User: The target is the ribosomal silencing factor RsfS from Zymomonas mobilis subsp. mobilis. Where does this 72-residue minibinder sit on it?

Target: MPAPSSPRKNQTSFDPEMLLKLVTDSLDDDQALEIATIPLAGKSSIADYMVIASGRSSRQVTAMAQKLADRIKAATGYVSKIEGLPAADWVLLDAGDIIIHLFRPEVRSFYNLERMWGFGDESDQPVSQSVLS

Starting binder: SKYEEALEIIDEAAEGLGLDAEDYRELFEALLSAEDEEKERVYEEFMRENPGMRPIPSLFFYLLAEAVKLEQ

Modelled complex:
């Protein structure tokens, strides 16, 4: 088994922006709902992007995850890690530079991931720390 | 704070699914304090010790923990 913590550099011949397009195209082709992309630059060392989408059923969520994993492997050679099967009301696919969450819609609303990582990233908080003790 | 937001997210998810939030909070705390290379083992051991818990994707908790650490 090759080393588990291989350096990010030697697997980055595939541009994260191109991987993002592959991911969103795959989800769109499979009729995913409400595809959202959250850039994680400066917010996480785990991934460059988080993608969130919904499927109408656990069966569709499962199919989207499997097809996405297959398409990523075909294009980049990277073997995605998948969690949340077989229940498939929430599936997480770890594609290295991109983390993909696939939900049934009612489950997505409970996790509210956009709140945690938000969209308003560069100036989300008012700056008022000019006074330090 | 990110910590408070993470706990609220966990609480809301547990309540929406009819689950006991205390177990998921405890898992989150254990993962928050664990080193990155230990998180998978901590997650698996916790779930083994709590067989009635519904598994939530482990990387979700790792992302939450990272968001909390980065706020510091």
């Amino acid at each position: 088994m090759p080393a588990p913590s291989s350096p990010r550099k030697n697997q980055t011949s595939f541009d994260p922006e191109m991987l993002l397009k592959l991911v969103t195209d795959s989800l769109d082709d499979d009729q995913a709902l409400e595809i959202a992309t959250i850039p994680l630059a400066g917010k996480s060392s785990i991934a460059d992007y988080m993608v969130i989408a919904s499927g109408r059923s656990s069966r569709q969520v499962t199919a989207m995850a499997q097809k996405l994993a297959d398409r990523i492997k075909a294009a980049t050679g990277y073997v995605s890690k998948i969690e949340g099967l077989p229940a498939a009301d929430w599936v997480l696919l770890d594609a290295g530079d991109i983390i993909i969450h696939l939900f049934r819609p009612e489950v997505r609303s409970f996790y509210n991931l956009e709140r945690m990582w938000g969209f308003g990233d560069e100036s989300d908080q008012p700056v008022s720390q000019s006074v330090l003790s | 704070s990110k910590y408070e937001e993470a706990l609220e997210i966990i609480d809301e998810a547990a309540e929406g699914l009819g689950l006991d939030a205390e177990d998921y909070r405890e898992l989150f705390e254990a993962l928050l304090s664990a080193e990155d290379e230990e998180k998978e083992r901590v997650y698996e051991e916790f779930m083994r010790e709590n067989p009635g818990m519904r598994p939530i994707p482990s990387l979700f908790f790792y992302l939450l923990a990272e968001a909390v650490k980065l706020e510091q």

Expert: It covers target strands bearing Glu83, Trp90, Leu92 and Asp94, flanked by a loop around Ser44 and a helix carrying Met116 and Trp117. All structures and outcomes here come from computation, not experiment.

User: The first trial mutates the binder with p.Gly16Arg/p.Glu66Leu. Gly16 grazes target Phe110, and Glu66 hydrogen-bonds to target Ser44 and Ser45. Does this improve binding?

Expert: No, predicted binding is neither better nor worse, so the starting design stays. In a different pose, Arg16 forms a salt bridge with target Asp89 and Leu66 rests on target Trp117, perhaps offsetting the lost hydrogen bonds.

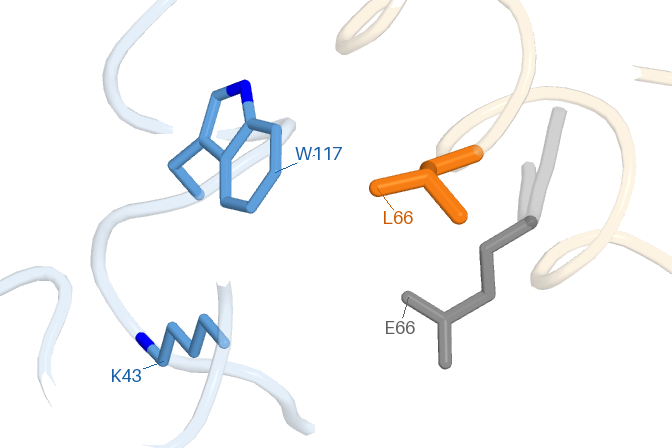
Binder p.Glu66Leu near target Lys43 and Trp117, with the old binder overlaid on the new pose (old side chain gray, new orange, target residues blue). Only one of the repeated predictions is pictured each time, with dashes for its possible hydrogen bonds; the text goes by what most predictions agree on, which may be fewer bonds.

User: In p.Leu17Phe/p.Ser58Lys, Leu17 lies against target Phe110 and Ser58 hydrogen-bonds to target Glu83. Does the variant bind more tightly than the best design so far?

Expert: No, about as tightly in the model, and it is set aside. Phe17 meets target Asp89, Trp90 and Val107, while Lys58 keeps only the backbone bond to target Glu83. New packing may balance lost hydrogen bonding.

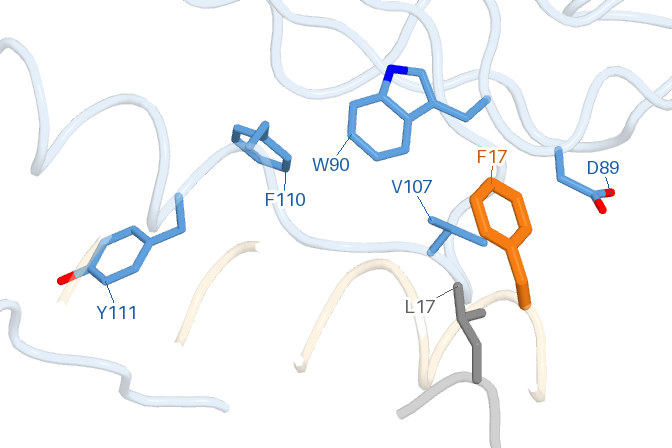
Binder p.Leu17Phe with target Asp89, Trp90, Val107 and Phe110.

User: Does p.Glu8Asp/p.Leu70Asn gain or lose affinity? Glu8 just reaches target Arg115, and Leu70 brushes target Lys43 and Ser44.

Expert: Neither; predicted affinity is about unchanged. Asp8 grazes target Asn112, and Asn70 hydrogen-bonds to the backbone of target Lys43. At the rim, such a bond may merely replace one to water.

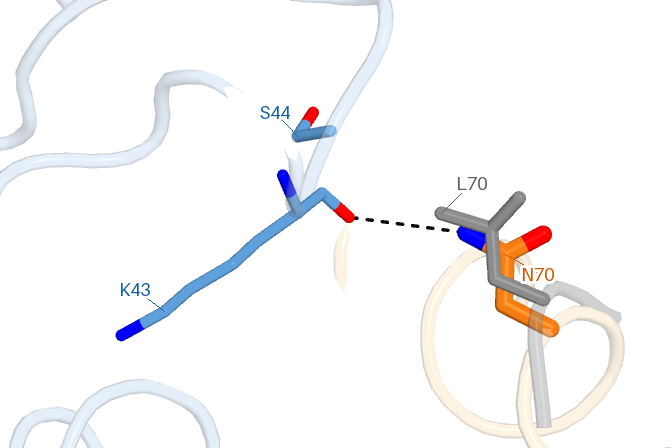
Binder p.Leu70Asn beside target Lys43 and Ser44.

User: Take p.Arg54Lys/p.Ile56Leu/p.Glu66Ser. Arg54 pairs with target Asp89, Ile56 contacts target Trp90 and Tyr111, and Glu66 bonds to the target's loop serines. Is this an improvement?

Expert: No, a predicted regression. No reliable pose emerges, so contacts cannot say which mutation is responsible.

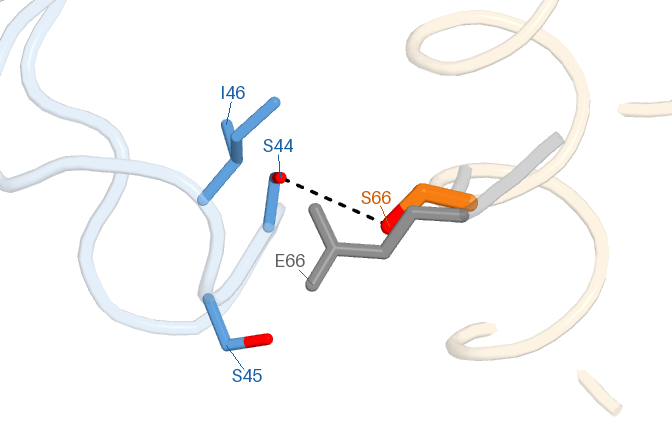
Binder p.Glu66Ser with target Ser44, Ser45 and Ile46.

User: With p.Lys2Leu/p.Leu70Ala, is binding tighter? Lys2 leans on target Met116 and bonds to its backbone, while Leu70 skims the target's loop.

Expert: No, it is computed to be about as tight. Leu2 scarcely reaches target Met116 and Ala70 has no lasting contact. A new salt bridge from binder Glu5 to target Arg115 may compensate.

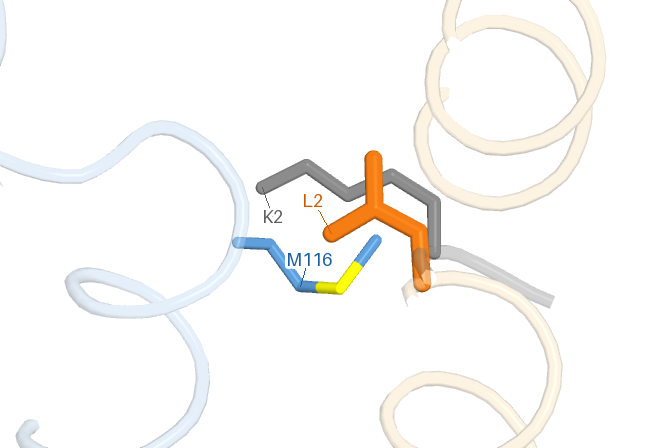
Binder p.Lys2Leu beside target Met116.

User: In p.Tyr24Gln/p.Leu59Lys, Tyr24 has no stable target contact, while Leu59 sits against target Leu92, Asp94 and Ile99. Is affinity gained or lost?

Expert: It gains a great deal of predicted affinity and becomes the best design so far. Lys59 keeps that packing, reaches target Ile46 and forms a salt bridge with target Asp94. Lysine probably suits this spot because its hydrocarbon stem covers nonpolar neighbours while its tip meets the acid. Gln24 remains off the interface, though neither mutation is tested alone.

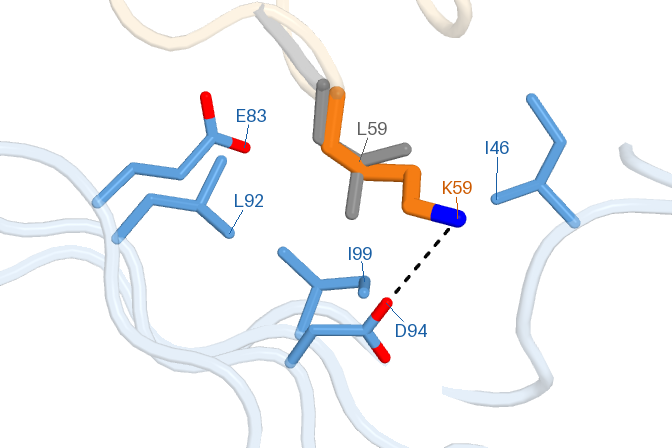
Binder p.Leu59Lys among target Ile46, Glu83, Leu92, Asp94 and Ile99.

User: Does p.Lys39Arg/p.Ile56Met/p.Leu70Arg improve on that? Lys39 has no steady partner, Ile56 rests on target Trp90, and Leu70 grazes target Lys43.

Expert: Yes, a slight predicted improvement, and all three are carried forward. Arg39 brushes target Ile46, Met56 stays on target Trp90, and Arg70 lies along target Lys43, bonding to its backbone. Arginine's reach may help, but its share is not isolated.

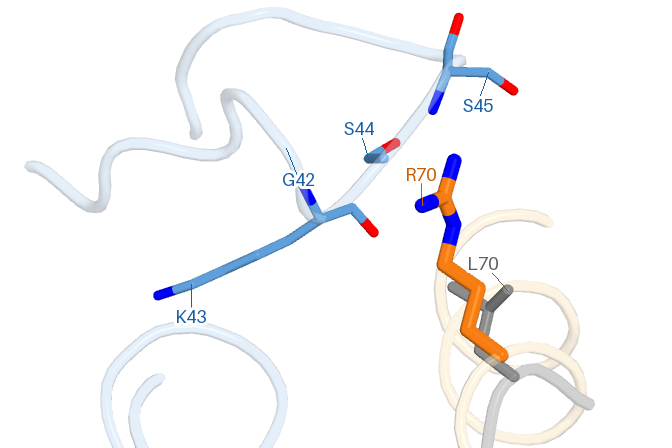
Binder p.Leu70Arg with target Gly42, Lys43, Ser44 and Ser45.

User: Next is p.Met56Pro/p.Lys59Ala/p.Arg70Leu, at residues contacting target Trp90, Asp94 and Lys43, respectively. Does it bind more tightly?

Expert: No, far less tightly by prediction, and it is dropped. There is no dependable pose to inspect, although alanine cannot supply the salt bridge, which plausibly contributes.

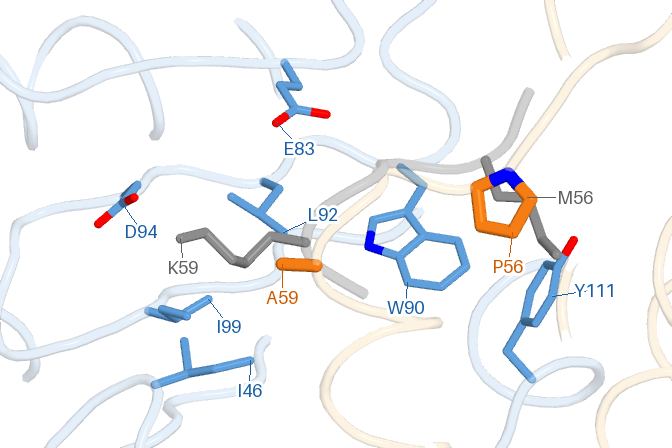
Binder p.Met56Pro/p.Lys59Ala with target Glu83, Trp90, Leu92 and Asp94.

User: Tell me whether p.Ala13Asn/p.Leu64Trp gains or loses affinity. Ala13 touches target Trp90, and Leu64 touches target Met116.

Expert: It loses much of its predicted affinity, and its placement is uncertain. A polar amide beside the target's ring or crowding from the added tryptophan could be responsible, but both are guesses.

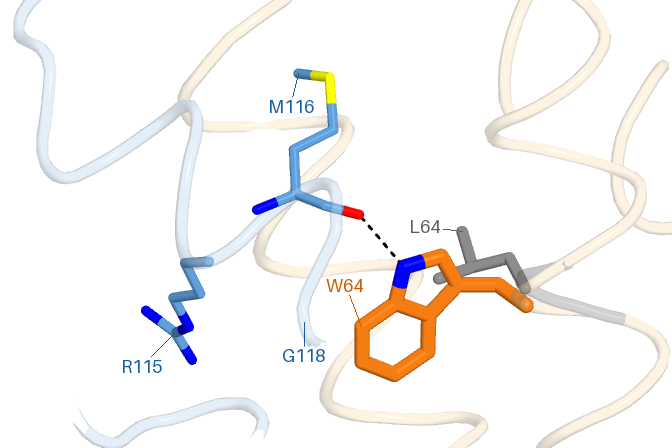
Binder p.Leu64Trp near target Arg115, Met116 and Gly118, with the old binder overlaid on the new pose.

User: Is p.Met56Pro/p.Arg70Ala an improvement? Met56 lies on target Trp90, and Arg70 bonds to target Lys43.

Expert: No, a large predicted regression, even with binder Lys59 intact. Pro56 contacts target Trp90 and Tyr111, Ala70 loses the hydrogen bond, and binder Leu17 leaves target Asp89, Trp90 and Val107. Proline may distort the binder's loop while alanine loosens the rim.

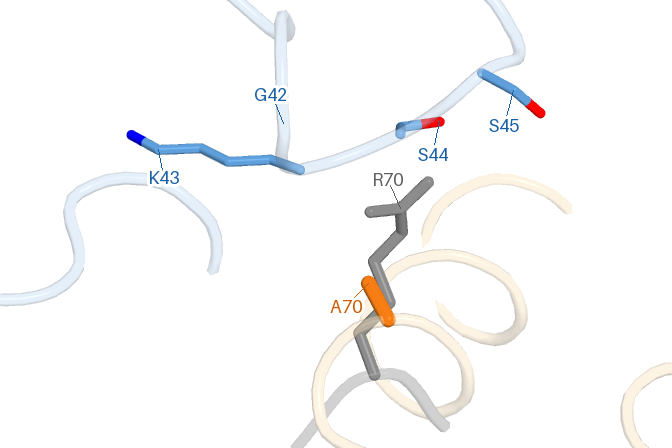
Binder p.Arg70Ala with target Gly42, Lys43, Ser44 and Ser45.

User: In p.Tyr43Arg/p.Lys59Tyr, Tyr43 skims target Glu83 and Lys59 pairs with target Asp94. Is binding tighter than in the best design so far?

Expert: No, it is expected to be far weaker. The model settles on no trustworthy pose; losing the positive charge beside target Asp94 is one possible cause.

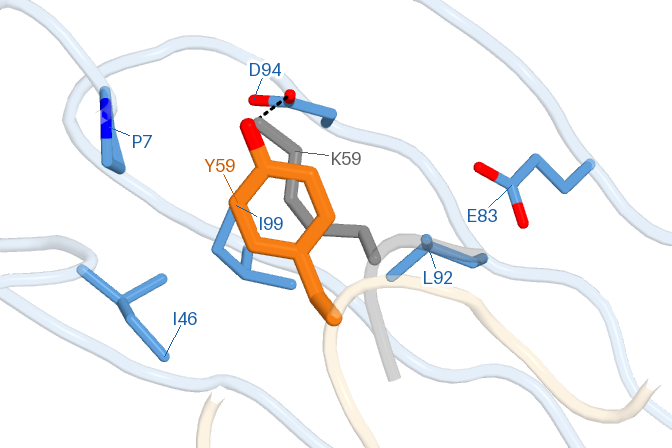
Binder p.Lys59Tyr with target Ile46, Glu83, Leu92 and Asp94.

User: Does p.Lys2Leu/p.Leu63Gln gain or lose affinity? Lys2 holds target Met116, and Leu63 nestles among target Ile46, Ile99 and Trp117.

Expert: It loses heavily in predicted affinity. Leu2 moves to target Glu122, Gln63 no longer packs against target Ile99, and binder Lys59 loses its backbone bond to target Glu83. Since p.Lys2Leu is tolerated in an earlier trial, a polar amide in this greasy patch is the likelier cause.

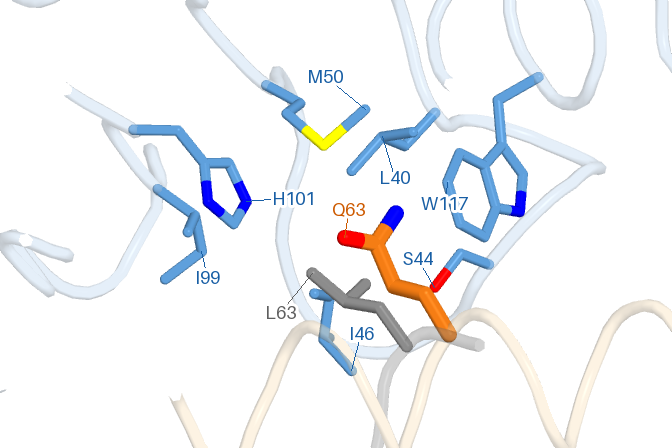
Binder p.Leu63Gln among target Ile46, Met50, Ile99 and Trp117.

User: For p.Pro57Leu/p.Phe60Trp, Pro57 fits against target Glu83, Trp90 and Leu92, and Phe60 against target Trp90, His101 and Leu113. Does binding improve?

Expert: No, the prediction is a large regression, with no convincing pose. These central positions may have little room for larger side chains.

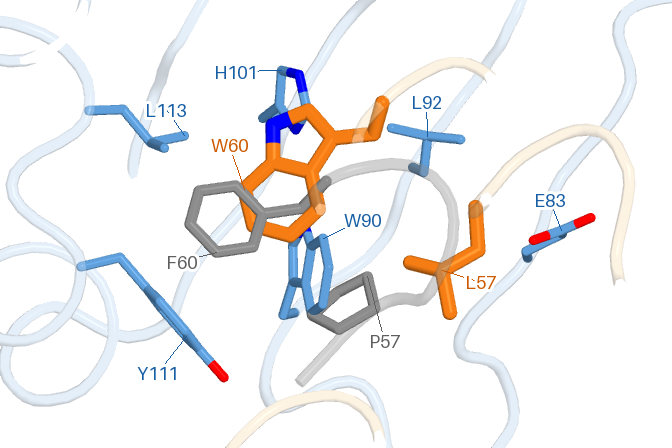
Binder p.Pro57Leu/p.Phe60Trp with target Trp90, Leu92, His101 and Leu113.

User: Does p.Arg39Tyr/p.Met53Val bind more tightly? Arg39 only brushes target Ile46, and Met53 has no regular target contact.

Expert: No, about as tightly in the model, so it is not kept. Neither new residue engages the target, which may explain the tolerance despite some shifted contacts elsewhere.

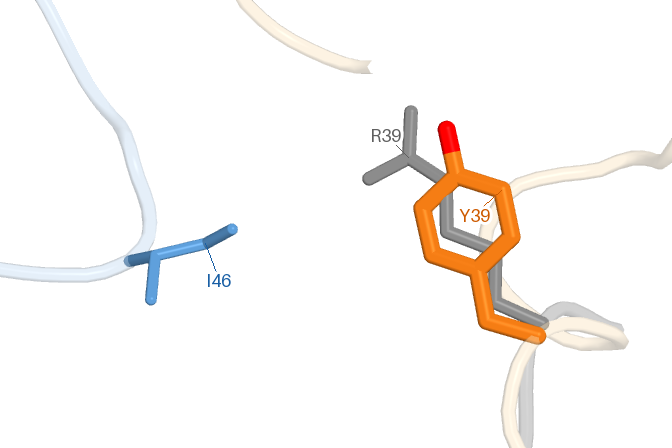
Binder p.Arg39Tyr with target Ile46.

User: In p.Glu5Met/p.Lys59Phe/p.Ala67Val, Glu5 grazes target Arg115 and Met116, Lys59 pairs with target Asp94, and Ala67 touches target Trp117. Does affinity rise or fall?

Expert: Predicted affinity falls sharply. Phe59 contacts target Ile46, Leu92 and Ile99 but makes no salt bridge. Met5 and Val67 meet target Phe119, while binder Lys2 and Ile9 leave target Met116. Packing alone seems insufficient at binder position 59, though the other mutations may share the blame.

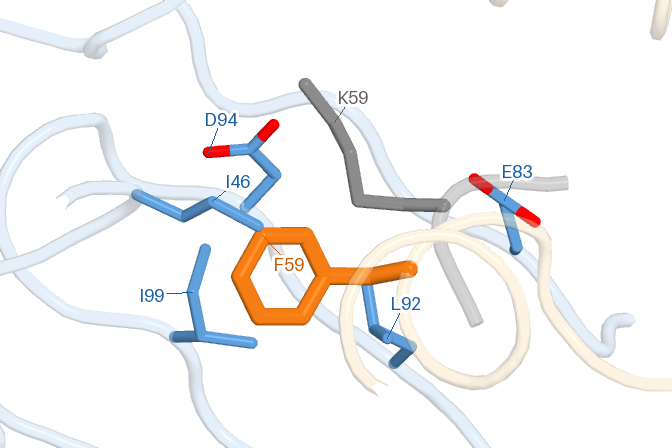
Binder p.Lys59Phe among target Ile46, Leu92, Asp94 and Ile99.

User: Does p.Ala13Leu/p.Tyr62Phe represent an improvement? Ala13 rests on target Trp90, and Tyr62 just reaches target Ile46.

Expert: Yes, a predicted improvement, making this the best design so far. Leu13 and Phe62 keep those same partners, and binder Lys59 regains target Ile99. Leucine may cover the tryptophan ring more fully, but the contacts do not settle which mutation helps.

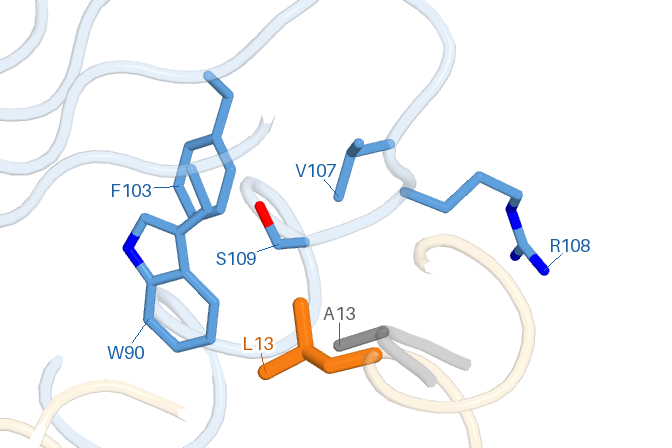
Binder p.Ala13Leu with target Trp90, Phe103 and Val107.

User: With p.Ile9Val/p.Gly16Phe, is binding tighter? Ile9 contacts target Asn112 and Met116, and Gly16 skims target Val107.

Expert: No, modelled binding is about as tight, and the pair is left behind. Val9 keeps target Asn112 but loses Met116, while Phe16 lies on target Pro105 and Val107. The gain and loss may cancel.

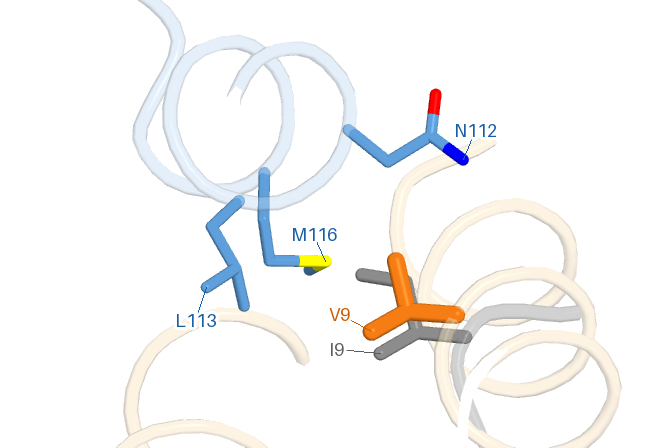
Binder p.Ile9Val beside target Asn112, Leu113 and Met116.

User: Does p.Ala6Trp/p.Ala67Trp gain or lose affinity? Ala6 sits against target Met116, and Ala67 lightly touches target Met116 and Trp117.

Expert: It suffers a large predicted loss. Trp6 contacts target Met116 and Trp117, and Trp67 reaches target Lys43 and Gly120, but binder Lys2 and Leu64 lose target Met116. The bulky rings probably displace existing packing.

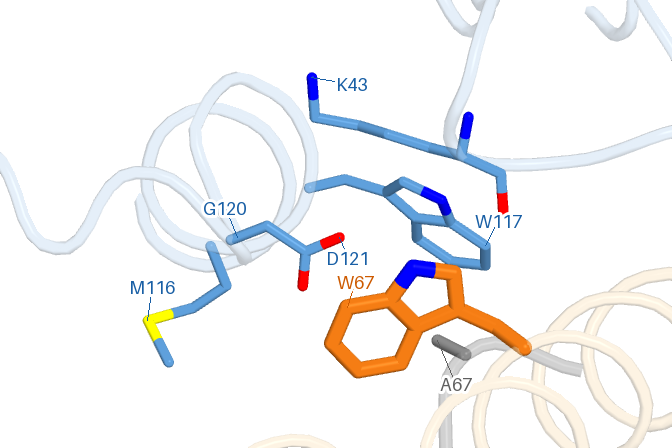
Binder p.Ala67Trp with target Lys43, Met116, Trp117 and Gly120.

User: In p.Leu13Phe/p.Leu19Met, Leu13 covers target Trp90 and Leu19 has no persistent target contact. Is this an improvement?

Expert: No, predicted binding is neither better nor worse, so both leucines stay. Phe13 adds target Phe103, Ser109 and Leu113, while Met19 remains unengaged. Binder Lys59 loses target Ile99 and binder Leu64 loses target Trp117, possibly offsetting the wider contact.

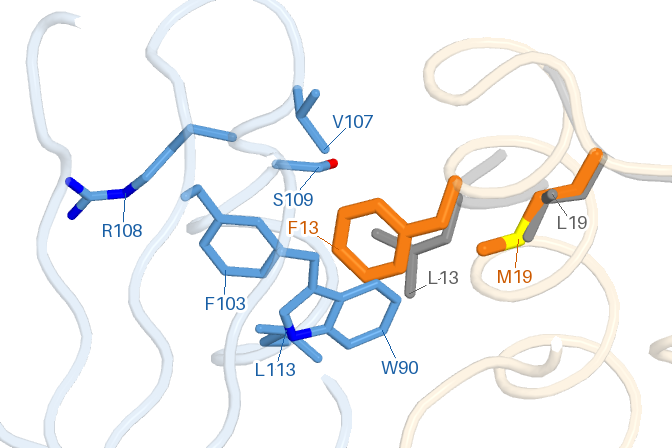
Binder p.Leu13Phe/p.Leu19Met with target Trp90, Phe103, Ser109 and Leu113.

User: Which design is best overall?

Expert: The one carrying p.Ala13Leu/p.Tyr24Gln/p.Lys39Arg/p.Ile56Met/p.Leu59Lys/p.Tyr62Phe/p.Leu70Arg. It is predicted to bind far better than the start, with a confidently modelled interface.

Final binder: SKYEEALEIIDELAEGLGLDAEDQRELFEALLSAEDEERERVYEEFMRENPGMRPMPSKFFFLLAEAVKREQ

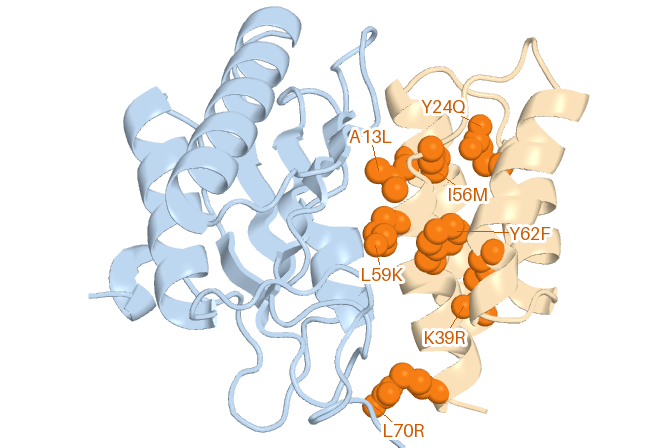
The whole final complex, target pale blue and binder pale orange, with side chains that differ from the start as orange spheres.

User: What does this target want from a binder?

Expert: The predictions favor lysine at binder position 59, lying over target Leu92 and Ile99 and pairing with target Asp94. It arrives with the largest gain, and variants with alanine, tyrosine or phenylalanine there all fare far worse, though always alongside other mutations.

Around it, they favor well-fitted nonpolar side chains: binder Leu13, Leu17, Met56, Pro57 and Phe60 around target Trp90, with phenylalanine also tolerated at 13 and 17. Binder Leu63 fills the patch of target Ile46, Ile99 and Trp117, and binder Ala6, Ile9 and Leu64 cover target Met116.

Polar contacts complete the modelled interface. Binder Arg54 pairs with target Asp89, binder Ser58 bonds to target Glu83, and binder Glu66 and Arg70 hold the target loop from Gly42 to Ser45.

Judging from mutations made in combination, the predictions disfavor proline at binder position 56, polar amides at 13 or 63, and extra bulk at 6, 57, 60, 64 or 67. New contacts seem to bring little when they cost existing ones.